# Designing a minibinder for an EthD domain-containing protein

The target is an EthD domain-containing protein from Pseudomonadota.

Target sequence: MNTVRPCEPSSLPPNPPFFEPLFDPDWRPPVSTPKTYVKRLGILRCKDGMSHQEFTEHWLKRHAALCLKLPGLRRYSVNLVDRARFPHFDYDGFSELWFDSEEALVSSLSSPEGKTLLADLPNFAKDVSPIISVEHQMLWP

Starting binder sequence: MVLFMELSREEKLEKIEKLVEIFKKRKGREPTPKEMIREAIITLPGVPDEEELEELVKEVLNS

Structure prediction before any mutation:
């Protein structure tokens, strides 16, 4: 005997702020190319004797300019800890770099631009933790 | 991690030895020099001198 199922809770949620095209059922990313980037994080601690302001300025003005020259770099962000609100967080910031593949990442860091970028690290960082992450984009953008 | 370029030579060799051990556990075989150079570039902070890295990798793999 087929029974009538109770109605689900009656709400579709209120319309959230839309990101176009969040509710397009026909939307899909282009299929023919790998859109799964390799994402490299660099998690940094500020050099001893350097203020957070000096660390921030070096990273955003000098180091980032070097990083933007990396061949094969698809996306790049610098994330600085709001140290005034989070005075006890273990790290001072982290970068996110996107490449098409691990091969692209290795080639980029092995390039003259990559060598110059890496040689700048001791000017503002005492600790760096390089990470490859597997990014799962749960809501994007 | 302390920047690789700021480590002593002996500390650099130790880091590479640890990467070799990780590779062997993951792959079930010995790595080549090229494979270890690639792993070092991916996993170690601050490796701007590939000539030095190649030398150290060869020393570890030949020992």
């Amino acid at each position: 005997m087929n029974t009538v199922r109770p109605c689900e809770p009656s709400s579709l949620p209120p319309n959230p702020p839309f990101f176009e095209p969040l509710f397009d059922p026909d939307w899909r990313p282009p299929v023919s190319t790998p859109k799964t980037y390799v994402k490299r994080l660099g998690i940094l601690r500020c050099k001893d004797g350097m203020s957070h302001q000096e660390f921030t300025e070096h990273w955003l003005k000098r180091h980032a300019a070097l990083c933007l020259k990396l061949p094969g770099l698809r996306r790049y962000s610098v994330n600085l800890v709001d140290r005034a609100r989070f005075p006890h967080f273990d790290y001072d910031g982290f970068s996110e770099l996107w490449f098409d593949s691990e091969e692209a990442l290795v080639s980029s860091l092995s390039s003259p631009e990559g060598k110059t970028l890496l040689a700048d690290l001791p000017n503002f960082a005492k600790d760096v933790s390089p990470i490859i992450s597997v990014e799962h984009q749960m809501l994007w953008p | 991690m302390v920047l690789f370029m700021e480590l002593s030579r002996e500390e650099k060799l130790e880091k590479i030895e640890k990467l070799v051990e990780i590779f062997k556990k993951r792959k079930g075989r010995e790595p080549t020099p090229k494979e270890m150079i690639r792993e070092a570039i991916i996993t170690l902070p601050g490796v701007p001198d590939e000539e030095e890295l190649e030398e150290l990798v060869k020393e570890v793999l030949n020992s």

Every structure and every effect on binding here is computed rather than measured.

Round 1. M1I changes the binder's first residue, which rests against the target's P130 and forms a backbone-to-backbone hydrogen bond with its V128. The predicted verdict is an impaired binder, so the starting design remains the template, the design on which mutations are made. The variant cannot be placed reliably on the target. Isoleucine branches close to the backbone and may fit poorly beside this strand, though no contacts confirm that.

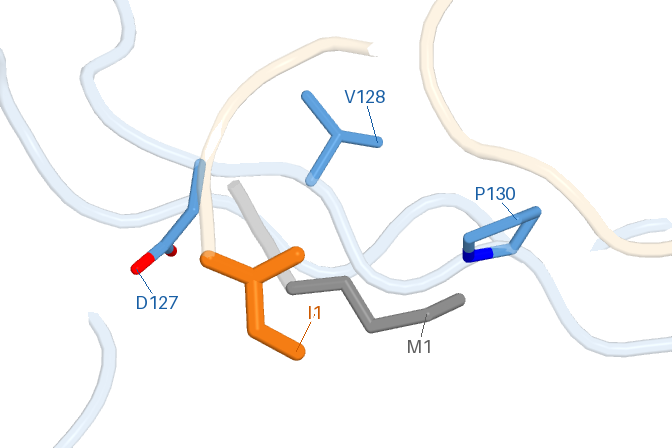
M1I beside the target's D127, V128 and P130, with the old side chain in gray, the new one in orange and target residues in blue. Here and below, any dashes link polar atoms that lie close in one sampled model; some don't hold up in repeat predictions, and the text doesn't count them.

Round 2. E50M replaces a glutamate in the binder's third helix that hydrogen-bonds to the target's S110 and lies against S110 and K115. With E50M, predicted binding comes out far stronger, and this variant becomes the template. Methionine keeps only the packing against S110, but elsewhere the binder's M5 now reaches the target's A119, and its P48 meets L109 and L118. Removing the charged group may let the binder settle more closely onto this nonpolar surface.

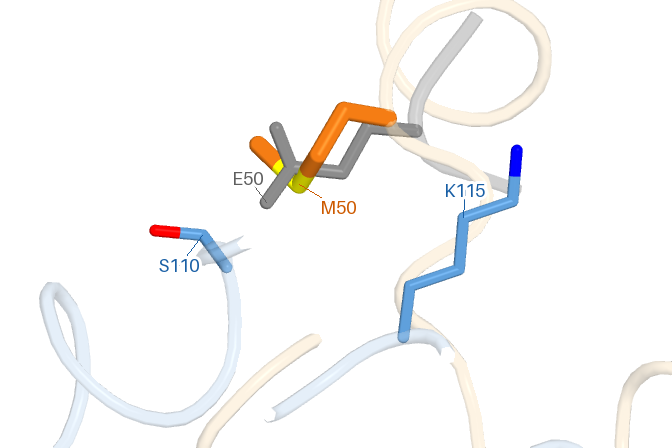
E50M with the target's S110 and K115.

Round 3. E6D+I42S alters two binder sites. Loop residue E6 only grazes the target's P122, while I42, in the second helix, sits against V106 and I132 and hydrogen-bonds through its backbone to R40. As a result of the pair, much predicted affinity is lost, and the template stands. D6 behaves much as E6 does. S42 keeps the R40 bond and adds one to the target's E102, but gives up the nonpolar packing, and the binder's P48 loses L109. A new hydrogen bond probably cannot repay that lost burial, although neither mutation is tested alone.

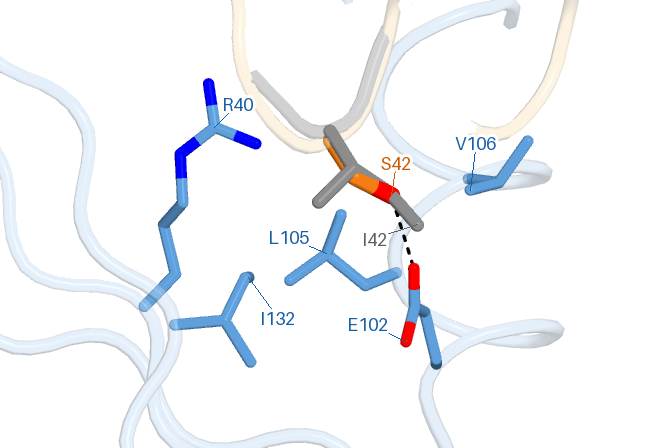
I42S among the target's R40, E102, L105, V106 and I132.

Round 4. L3S+M5G changes the binder's opening loop, where L3 nestles among the target's L121, P122 and V128, and M5 covers A119 and P122. The pair is a large loss for predicted binding and is dropped. No dependable bound structure emerges. Serine is small and polar and glycine has no side chain, so the loop plausibly loses its hydrophobic grip.

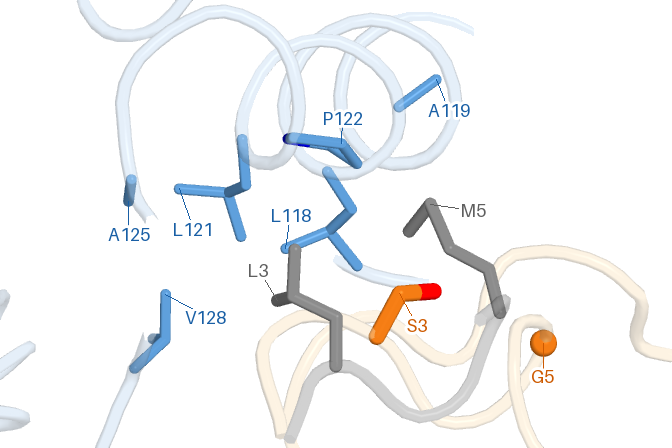
L3S+M5G near the target's L118, A119, L121, P122, A125 and V128.

Round 5. P48F puts an aromatic ring in the loop before the binder's third helix, where proline touches the target's L109 and L118. The computed verdict is a severely impaired binder, and P48 stays. The variant's placement is too uncertain to read contacts from. Phenylalanine may fit this spot poorly, or the loop may need the backbone restraint that proline provides.

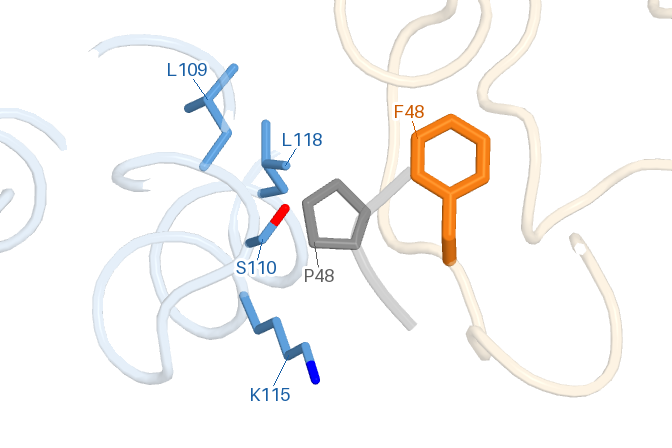
P48F beside the target's L109, S110, K115 and L118.

Round 6. R38G+P48W replaces the binder's R38, a second-helix residue salt-bridged to the target's E102, along with the proline that meets L109 and L118. With both mutations, modelled binding comes out far weaker than for the template, which is kept. There is no trustworthy pose. Glycine cannot form the salt bridge and tends to loosen helices, while tryptophan is much bulkier than proline, so either could be responsible.

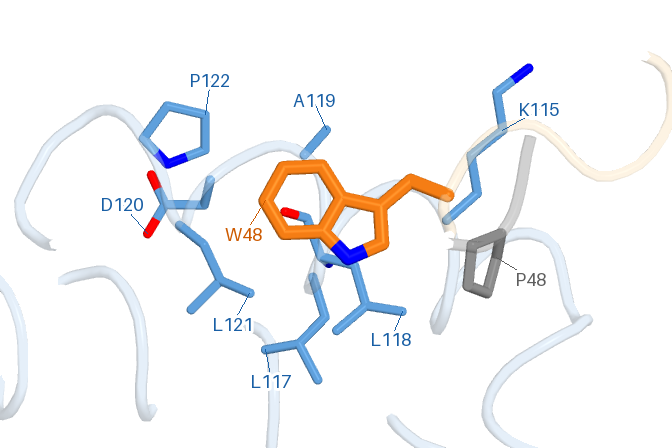
P48W, laid onto the earlier design's pose, with the target's K115, L117, L118, A119, D120, L121 and P122.

Round 7. M1K+L3P returns to the opening loop, where the binder's M1 pairs with the backbone of the target's V128 and touches P130, and L3 contacts L121, P122 and V128. As a result of these mutations, computed affinity falls steeply, and neither is retained. The bound arrangement is unresolved. Proline could bend the loop away while removing leucine's reach, and lysine brings charge near a nonpolar patch, but their effects cannot be separated.

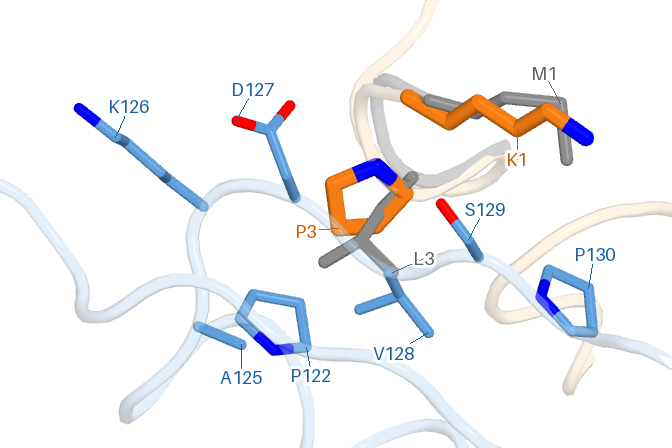
M1K+L3P with the target's P122, A125, K126, D127, V128, S129 and P130.

Round 8. P48W, now alone, replaces the binder proline that lies against the target's L109 and L118. It is a large predicted loss for binding, leaving the template unchanged. Tryptophan touches L118 and A119, while the binder's M5 loses A119 and its M50 loses S110. The big ring appears to make room for itself at the expense of other contacts, and it does harm without any help from R38G.

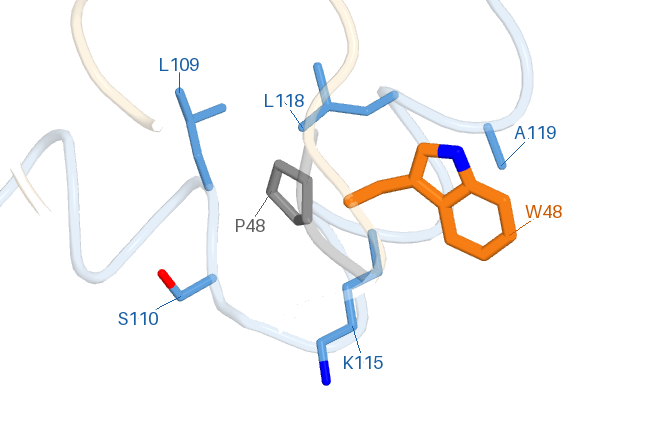
P48W among the target's L109, S110, K115, L118 and A119.

Round 9. V2P+I42L changes the binder's V2, a loop residue that brushes the target's D127, and I42, which contacts V106 and I132 and bonds through its backbone to R40. The predicted verdict is an improved binder, and both mutations enter the template. P2 only skims K126 and D127, whereas L42 keeps the old contacts and adds the target's L105. Elsewhere, the binder's E6 settles against P122, its R38 against E102, and its P48 gains A119 while losing L109. Leucine's shape may suit this hydrophobic patch better, but P2 could also help by stiffening the loop.

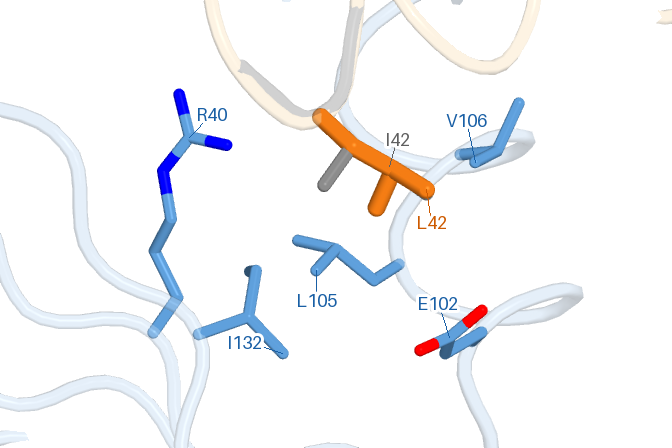
I42L among the target's R40, E102, L105, V106 and I132.

Round 10. P45G+P48A swaps two prolines in the loop between the binder's second and third helices. P45 rests on the target's V128 and P130, and P48 now lies against K115, L118 and A119. With this pair, predicted binding comes out weaker, so the template holds. G45 hardly reaches its partners and A48 loses K115, although the binder's L3 picks up D127. Reduced packing or a floppier loop could explain the decline.

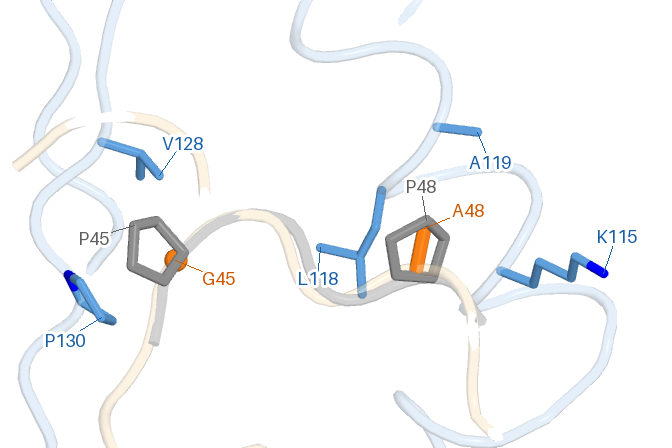
P45G+P48A with the target's K115, L118, A119, V128 and P130.

Round 11. L3S+E6K changes the binder's L3, tucked against the target's L121, P122 and V128, and E6, which leans on P122. As a result, a great deal of predicted affinity is lost, and the pair is discarded. K6 still packs against P122, but S3 retains only a faint touch there. Losing leucine's hydrophobic contacts is the likelier cause, though the charge reversal at position 6 may contribute.

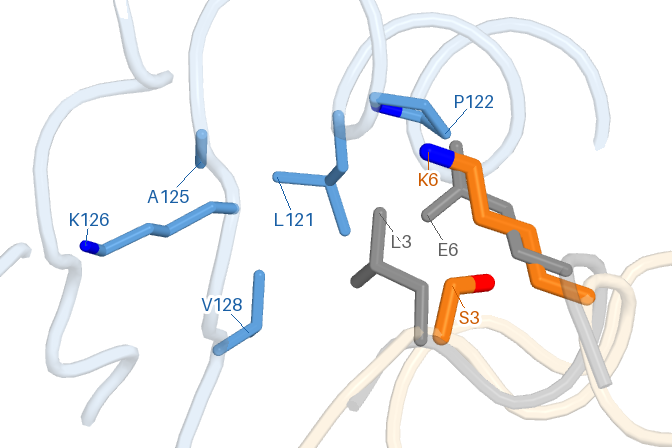
L3S+E6K near the target's L121, P122, A125, K126 and V128.

Round 12. P45G alone removes the binder proline that sits on the target's V128 and P130. It is predicted to be roughly binding-neutral, and the template keeps P45. Glycine makes little contact, but the binder's L3 gains D127, its L42 gains E102, and its L44 backbone hydrogen-bonds to R40. These additions may offset the missing ring, and the result points toward P48A as the costly half of round 10.

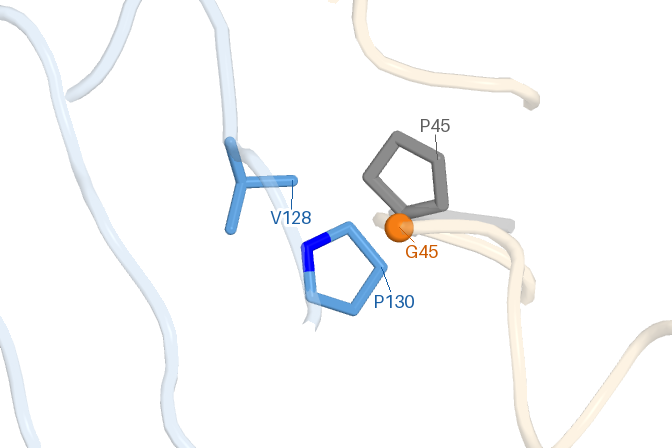
P45G beside the target's V128 and P130.

Round 13. L3I+I41W alters the binder leucine that meets the target's L121, P122 and V128, plus I41 in the second helix, which packs against V106 and L109 and has a backbone hydrogen bond to R40. The modelled verdict is a greatly impaired binder, and neither mutation is kept. No convincing pose is found. Tryptophan may crowd the target's helix, or position 3 may need leucine's particular shape.

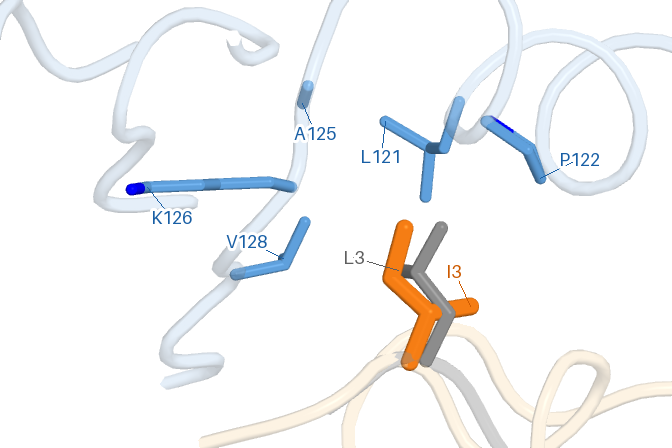
L3I with the target's L121, P122, A125, K126 and V128.

Round 14. M1G removes the side chain from the binder's first residue, which touches the target's P130 and pairs with the V128 backbone. With M1G, computed binding comes out about equal to the template's, and M1 stays. Glycine loses the P130 contact, keeps the V128 bond and adds a backbone hydrogen bond to D127. This suggests that backbone pairing matters more here than side-chain packing, and that isoleucine in round 1 may disturb it.

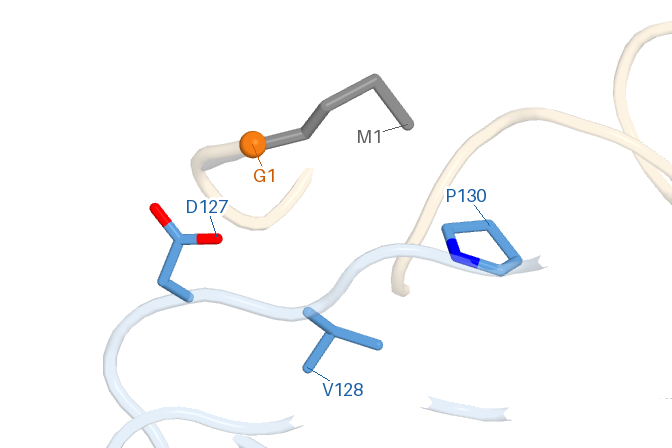
M1G beside the target's D127, V128 and P130.

Round 15. M5I replaces the binder's loop methionine that spans the target's A119 and P122. As a result of M5I, predicted affinity is lost, so methionine is retained. Isoleucine no longer reaches A119 and scarcely meets P122. Both residues are hydrophobic, so the difference probably lies in methionine's longer, more flexible chain.

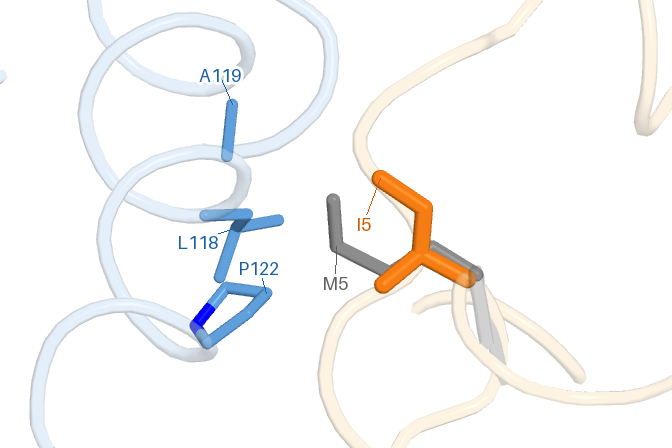
M5I near the target's L118, A119 and P122.

Round 16. P48A alone changes the binder proline that contacts the target's K115, L118 and A119. It is a loss for predicted binding and is not carried forward. Alanine holds on to L118 only. Since a smaller residue and two larger ones all fall short here, proline seems to offer a useful combination of compact packing and backbone rigidity.

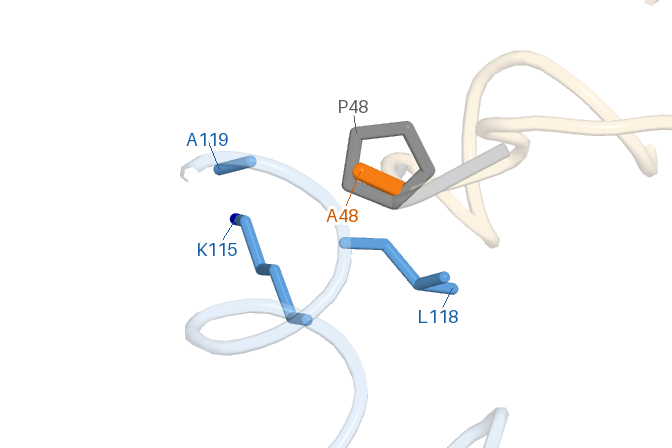
P48A with the target's K115, L118 and A119.

The best design is the round 9 template, which carries V2P+I42L+E50M. It is predicted to bind far better than the starting design, and its interface is modelled with confidence.

Final binder sequence: MPLFMELSREEKLEKIEKLVEIFKKRKGREPTPKEMIREAILTLPGVPDMEELEELVKEVLNS

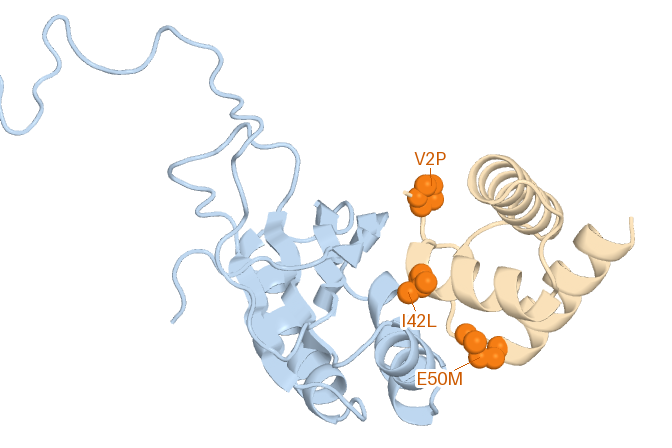
The whole final complex, with the target in pale blue, the binder in pale orange and the side chains that differ from the start as orange spheres.

For this target, the predictions favor well-fitted nonpolar side chains supported by backbone hydrogen bonds. In the binder's opening loop, that means leucine at position 3 against the target's L121, P122 and V128, and methionine at position 5 reaching A119 and P122. The case for L3 rests on paired mutations only. Position 1 appears to need mainly its backbone bond to V128, tolerating glycine but not isoleucine.

In the binder's second helix, the favored design sets I41 and L42 against the target's patch of L105, V106, L109 and I132, with both backbones bonded to R40. Beside them, the binder's R38 forms salt bridges with E102 and E103. None of these three positions is varied alone. Further along, single mutations support proline at position 48 and methionine over glutamate at position 50, while position 45 accepts either proline or glycine.

The predictions argue most directly against aromatic rings or alanine at position 48 and a shorter, branched residue at position 5. More tentatively, they disfavor serine at positions 3 and 42 and extra bulk at position 41. Hydrophobicity alone does not appear to be enough on this surface, where a side chain's length and shape also count.